The target is a phage associated protein from Pseudomonadota, possibly a single domain of it: MSITLGRNHQINCDEKDLYKFIGYLANHPTDVNLVFEKNSVQGAWGDEGRIQFFSSKAQNIFVPLGFKFTAGVGNIAYRLNCNELFEMLSQLGFVSGGKQNLSTIKANIPSQFHAEFDAGANM

The starting design is an 81-residue minibinder: SRRARVLAELQKLAAEAREKAKESADPVLFRNVLVNDVQNFEDRSRAEFGPPSPDINALTARFVLGMQREFPSFVERLRAQ

The two are predicted to dock like this:
Amino acid sequence: MSITLGRNHQINCDEKDLYKFIGYLANHPTDVNLVFEKNSVQGAWGDEGRIQFFSSKAQNIFVPLGFKFTAGVGNIAYRLNCNELFEMLSQLGFVSGGKQNLSTIKANIPSQFHAEFDAGANM
Amino acid sequence: SRRARVLAELQKLAAEAREKAKESADPVLFRNVLVNDVQNFEDRSRAEFGPPSPDINALTARFVLGMQREFPSFVERLRAQ
Repeated sequence: MSITLGRNHQINCDEKDLYKFIGYLANHPTDVNLVFEKNSVQGAWGDEGRIQFFSSKAQNIFVPLGFKFTAGVGNIAYRLNCNELFEMLSQLGFVSGGKQNLSTIKANIPSQFHAEFDAGANM
Repeated sequence: SRRARVLAELQKLAAEAREKAKESADPVLFRNVLVNDVQNFEDRSRAEFGPPSPDINALTARFVLGMQREFPSFVERLRAQ
């Protein structure tokens, strides 16, 4: 089943590949930084949650699967901005930063996608 | 000039990121804080003054990469005190 997220269709992928991406986000704390800004009173500028990536690894894996990345500050990092994804990540138990609790997050994911989640987490 | 203001702000943001990182001595935290704060600054600057010129973009990239490369020696000096 195909899923489309973000007002610019930043994510247009097979549903199983979304959970692979979520697994990647959960277990790559040196590559990934999650910036939650949706609760900020001053969050109108950049009110989309932001995921920063500090290597090309995620792009190489996920661009072919339907994920769009944009260049970040000074072309040093890449980002994916998508409030719909951040709402989902928050509901699954993600927190700001790079470190996540894998067992907590996995427990909130439908069991049919646990294999894809584990695959993304171990990439 | 816009270039001079950018350099001054980058120096300020790097100093603030160093202060936050020194408690943990974590280069990943330093990188995350610095890059996020620089990105917020650039986003506000773009909204006020338009997109950065190529030389401002290059200045920003070189500054941030230089700070990330120097962070381990900064932490070593703090730990020696």

The site spans target strands carrying N33, V35, E37, R50, Q52 and R79, together with loops that present P29, T30, F54 and the stretch from G72 to A77. Binder helix 2 lies against the strands and reaches target F54 and V73, while helix 3 meets target G74 and I76. All structures and outcomes here are computed, with nothing measured in a laboratory. Each mutant is built on and compared with the template, the best design up to that point.

## Mutant 1: K12R+N40P+F41H

With K12R+N40P+F41H included, the binder is predicted to fall far short of the template, and no reliable bound arrangement emerges. Of the replaced residues, only N40 steadily engages the target, hydrogen bonding to its R50. Proline would remove that bond and could distort helix 2, although the other substitutions may also contribute.

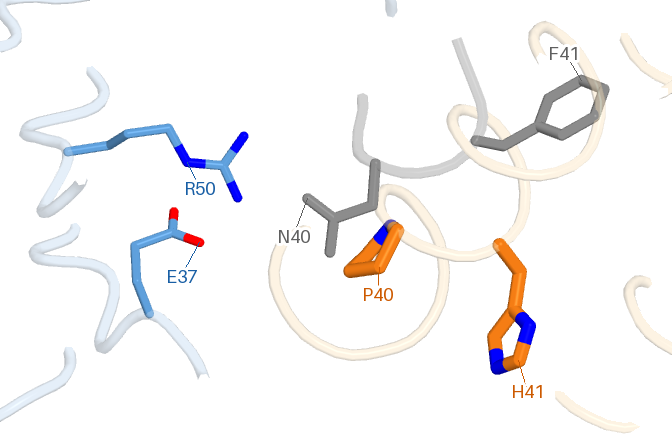
N40P and F41H near target E37 and R50, with old side chains in gray, new ones in orange and target residues in blue. These views use one predicted model apiece and draw its polar contacts as dashes; the discussion ignores those that don't recur across predictions.

## Mutant 2: Q68M

Introducing Q68M raises predicted affinity, and this mutant becomes the template. Q68 on helix 3 only grazes target I76, and methionine has no lasting target contact. Elsewhere, binder N32 gains a hydrogen bond to target N33, while binder A61 loses contact with I76. Any benefit appears indirect.

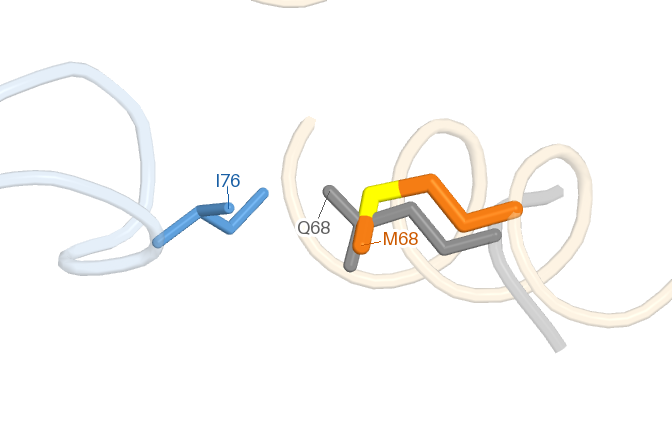
Q68M beside target I76.

## Mutant 3: V35F

Against the target, the V35F mutant is predicted to perform far worse than the template. Valine on helix 2 rests against target F54, and phenylalanine additionally reaches V73 and A77. Binder E42, T60 and A61 also gain contacts with that loop. The added contacts do not explain the decline.

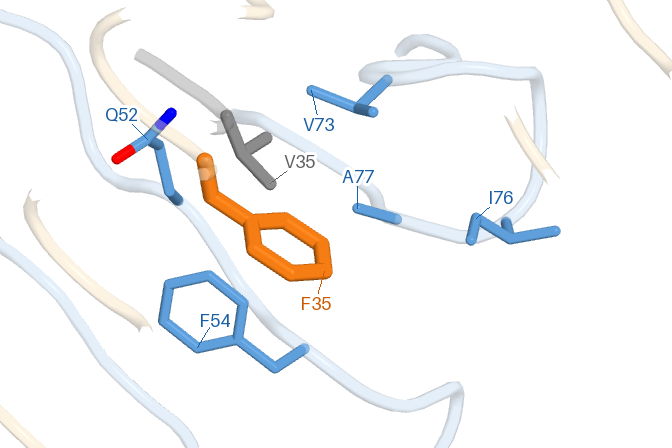
V35F among target Q52, F54, V73, I76 and A77.

## Mutant 4: V28I+V35F+S73R

As long as it carries V28I+V35F+S73R, the binder is expected to outbind the template, so all three are carried forward. F35 again meets target F54, V73 and A77, and now makes a backbone hydrogen bond to Q52. Binder I28 brushes target P29 and T30 as valine does, and position 73 on helix 3 stays off the target. Since V35F alone fares badly, V28I, S73R or both evidently offset it, though their own contacts do not show how.

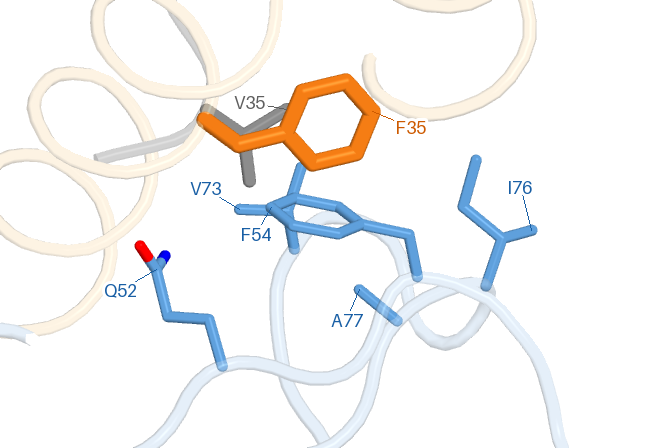
V35F with target Q52, F54, V73, I76 and A77.

## Mutant 5: F35V+D43W+L65Y

Introducing F35V+D43W+L65Y sharply lowers predicted affinity and leaves the binding mode uncertain. In the template, F35 sits against target F54, D43 touches target W45 and forms a salt bridge with R79, and L65 leans on target I76. Losing the charge pair while adding two bulky rings is a plausible cause, but the effects cannot be separated.

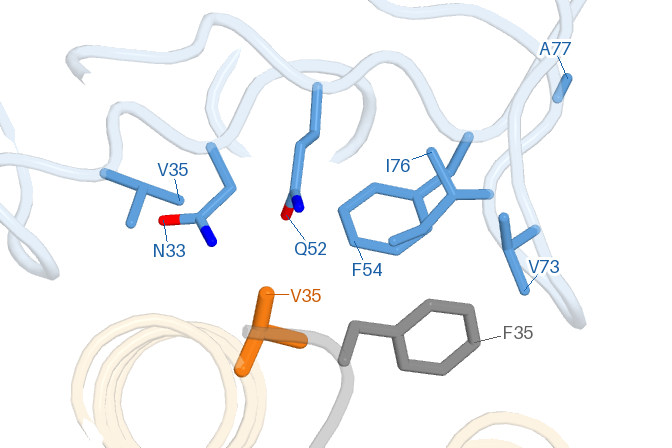
F35V with nearby target residues, including Q52, F54, V73 and A77.

## Mutant 6: Q39K

The Q39K mutant is modelled to bind far worse than the template and cannot be placed reliably. Q39 on helix 2 fits against target G72, V73 and R79 and hydrogen bonds to the V73 backbone. Lysine probably disrupts this fit while bringing a positive charge close to R79.

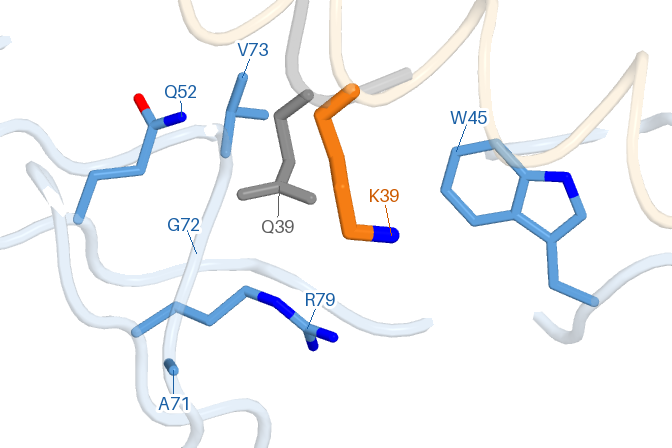
Q39K near target W45, Q52, G72, V73 and R79.

## Mutant 7: F35V+T60I+A61S

With F35V+T60I+A61S included, the binder is predicted to outbind the template and replaces it. V35 contacts target F54 and I76, giving up the ring's reach to V73 and A77. On helix 3, I60 meets target V73 where threonine meets G74, and S61 adds a hydrogen bond to the G74 backbone. Binder N57 also bonds to that backbone, while binder E42 ceases to. Nonpolar packing beside backbone hydrogen bonds plausibly suits this loop, whose glycine leaves the main chain accessible, but no single substitution can take the credit.

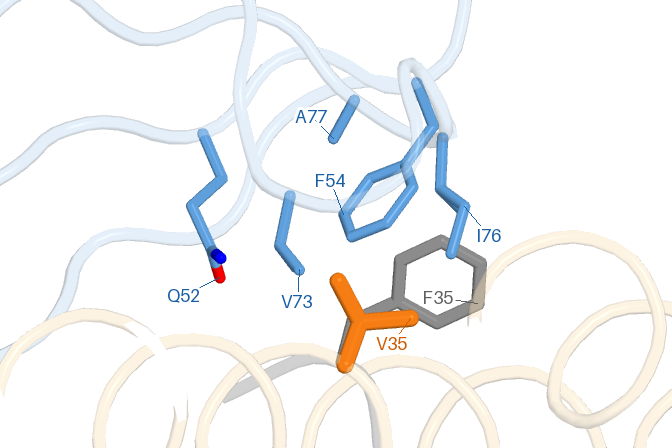
F35V among target Q52, F54, V73, I76 and A77.

## Mutant 8: V35F

Introducing V35F into this template greatly reduces predicted affinity. The ring keeps target F54 and trades I76 for V73 and A77, while binder N57 loses its bond to target G74. Valine is thus favored in both direct comparisons. The ring may alter how the helices sit against the loop, a cost that would depend on the surrounding sequence, given mutant 4.

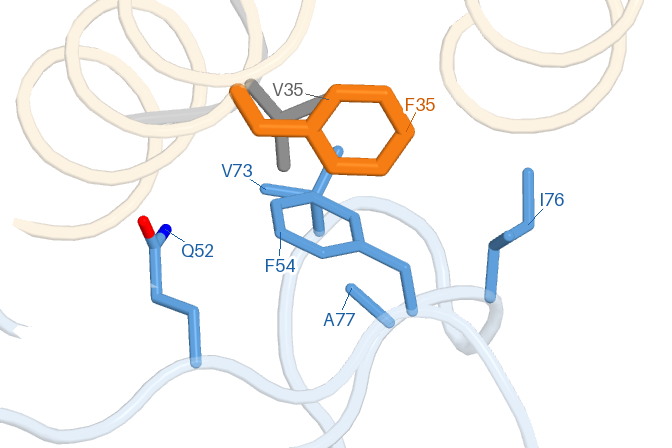
V35F beside target Q52, F54, V73, I76 and A77.

## Mutant 9: F49E

Against the target, the F49E mutant is predicted to perform about on par with the template, which is retained. Neither side chain at this helix 2 position steadily touches the target, which probably explains why so large a chemical change matters so little.

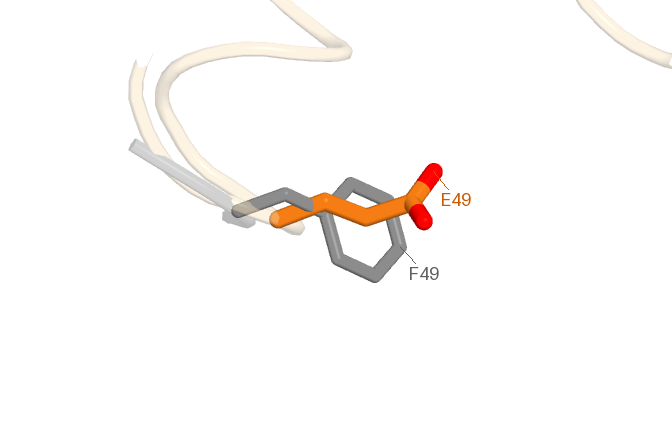
F49E, with no target residue close enough to be drawn.

## Mutant 10: I28Q

With I28Q in place, the binder is expected to underperform the template by a wide margin. Isoleucine on helix 2 only skims target P29, whereas glutamine settles against T30. Target I76 loses binder V35 and gains binder L65. This may reflect a shift in seating, but the contacts hardly account for so large a loss.

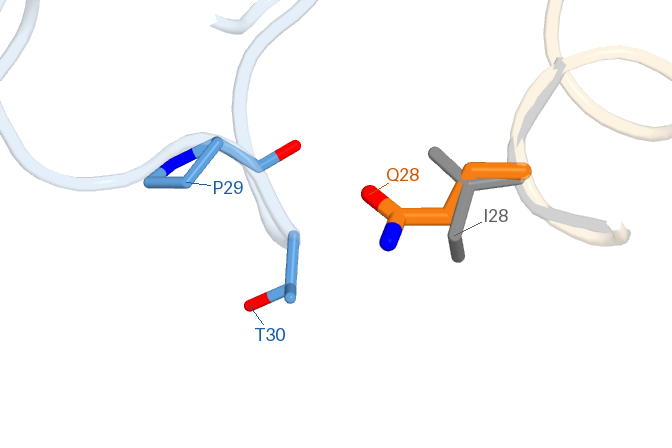
I28Q beside target P29 and T30.

## Mutant 11: N32W

Introducing N32W steeply decreases predicted affinity, leaving no dependable model of the complex. N32 on helix 2 both touches and hydrogen bonds to target N33. Tryptophan is probably too large to reproduce that close polar pairing.

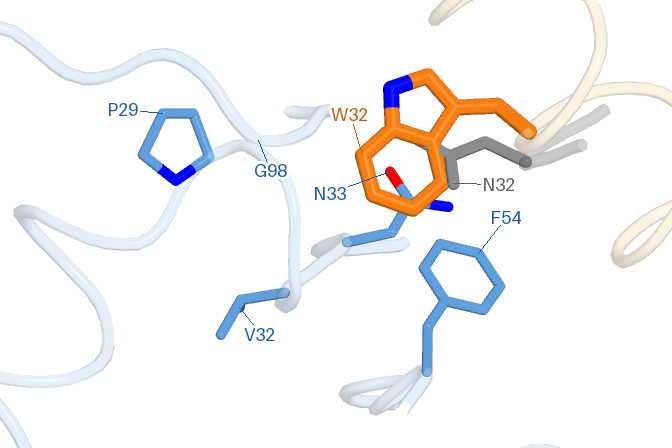
N32W near target P29, V32, N33 and F54.

## Mutant 12: V35F+P54D+I60V

The V35F+P54D+I60V mutant performs far worse than the template in the predictions. F35 adds target V73 and A77 to valine's contacts, position 60 moves from target V73 to G74, and binder position 54 remains out of contact. The salt bridge from binder D43 to target R50 disappears, as does the bond from binder N57 to target G74. V35F is a likely contributor, given its effect alone.

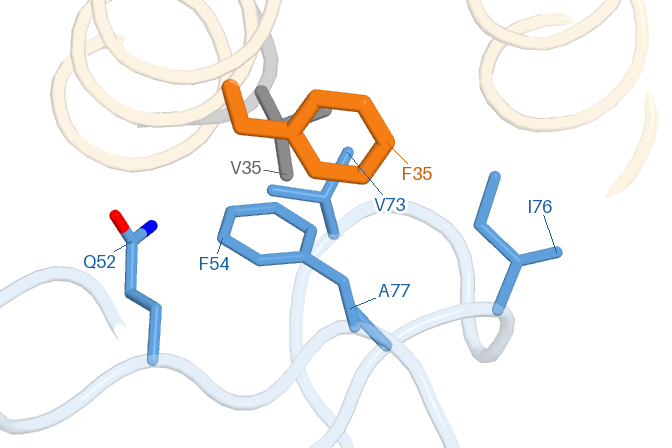
V35F with target Q52, F54, V73, I76 and A77.

## Mutant 13: R31Q+V35L+I60W

As long as R31Q+V35L+I60W is included, the binder is predicted to trail the template badly, with no well-defined placement. In the template, R31 hydrogen bonds to the target T30 backbone and joins binder V35 on target F54, while I60 rests on target V73. Shortening the first residue and enlarging the others could disturb both patches, though their shares are unresolved.

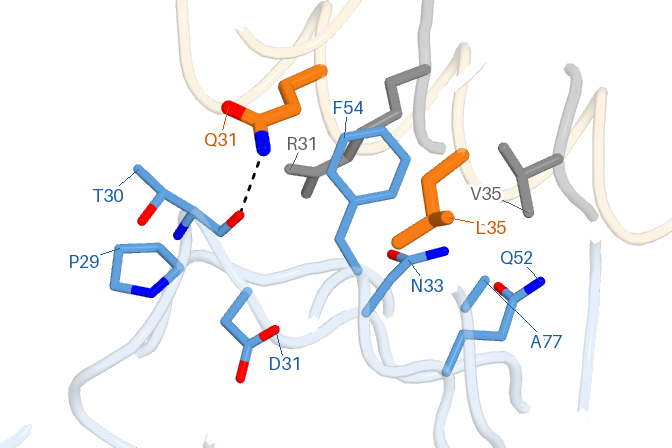
V35L and R31Q near target P29, T30, N33, Q52 and F54.

## Mutant 14: V38F

Introducing V38F causes a large drop in predicted affinity. Both side chains reach target V73 from helix 2, but with phenylalanine, binder I60 leaves V73, binder N57 loses its bond to target G74, and binder V35 leaves target I76. The ring seems to displace its neighbors, and new contacts from binder Q39, L65 and M68 do not compensate.

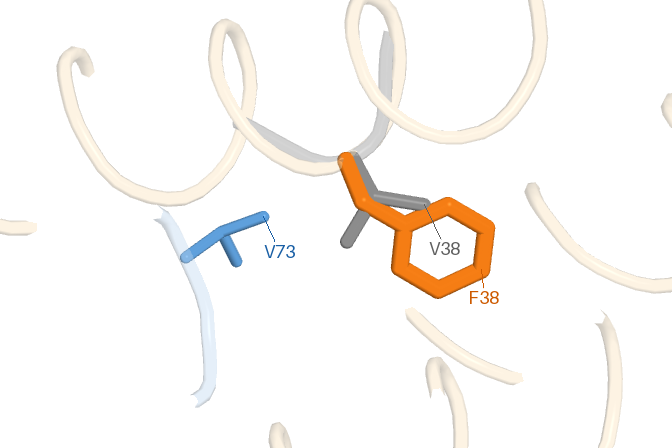
V38F beside target V73.

## Mutant 15: N40Y+R44L+S61N

Against the target, the N40Y+R44L+S61N mutant is computed to fare far worse than the template, and its bound position is uncertain. Template N40 hydrogen bonds to target E37 and R50, and S61 to the target G74 backbone, while R44 makes no steady contact. Larger side chains may spoil either polar site.

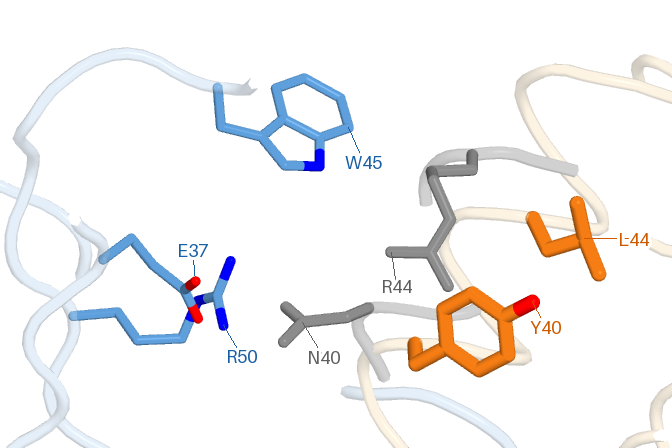
N40Y and R44L near target E37, W45 and R50, with the mutant laid onto the template's pose.

## Mutant 16: I60V+M67A+E76R

With I60V+M67A+E76R included, the binder is expected to underperform the template. V60 keeps isoleucine's contact with target V73, and binder positions 67 and 76, also on helix 3, have no steady target contact before or after. The contacts leave this decline unexplained.

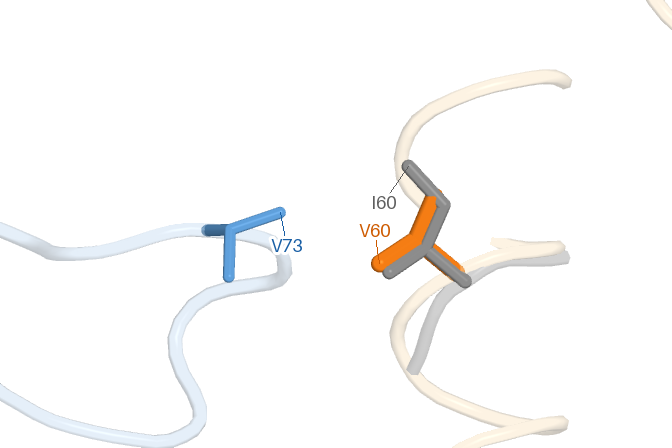
I60V beside target V73.

## Mutant 17: Q39A

Introducing Q39A strongly decreases predicted affinity. Glutamine's packing against target V73 and R79 and its hydrogen bond to the V73 backbone give way to glancing contacts. Together with Q39K, this suggests that the position needs both reach and a neutral hydrogen-bonding group.

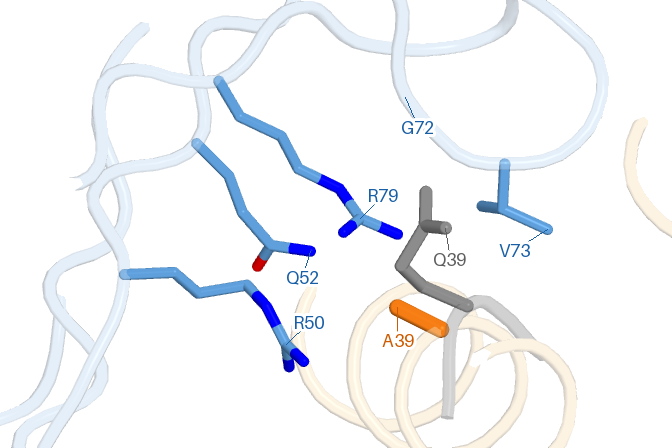
Q39A among target R50, Q52, G72, V73 and R79.

## Resulting design and site preferences

The best design is mutant 7, which is predicted to bind far better than the start and has a confidently modelled interface. It carries V28I+T60I+A61S+Q68M+S73R, with position 35 back at valine: SRRARVLAELQKLAAEAREKAKESADPILFRNVLVNDVQNFEDRSRAEFGPPSPDINALISRFVLGMMREFPRFVERLRAQ

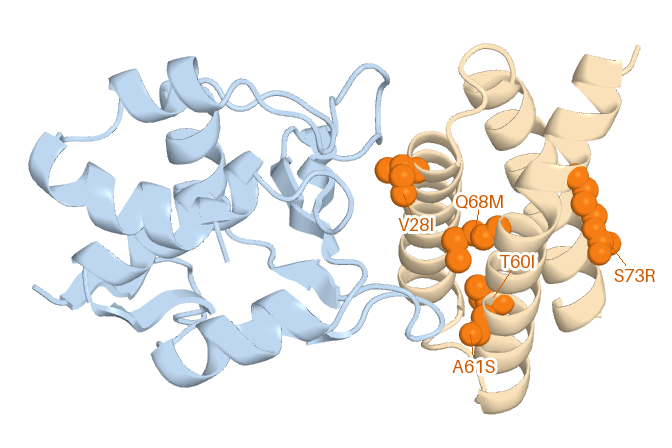
The whole final complex, with the target in pale blue, the binder in pale orange and side chains that differ from the start as orange spheres.

The predictions favor a binder whose helix 2 offers matched polar groups to the target strands. Binder N32 pairs with target N33, N36 with target R50, and N40 with target E37 and R50, while acidic D43 bridges target R50 and R79. Single substitutions most clearly support asparagine at 32 and glutamine at 39, which bonds to the target V73 backbone.

At the loops, they favor compact nonpolar side chains. Binder V35 lies on target F54 and I76, supported by binder R31 on F54 and V64 on I76, and binder V38 and I60 share target V73. Small polar N57 and S61 bond to the target G74 backbone, and isoleucine is preferred to glutamine at binder position 28.

The predictions disfavor bulky rings at 32 and 38, phenylalanine at 35 in most backgrounds, and lysine or alanine at 39. Replacing N40 or D43 also looks risky, though that evidence comes only from combined substitutions. At this site, a larger side chain that adds contacts often lowers predicted affinity.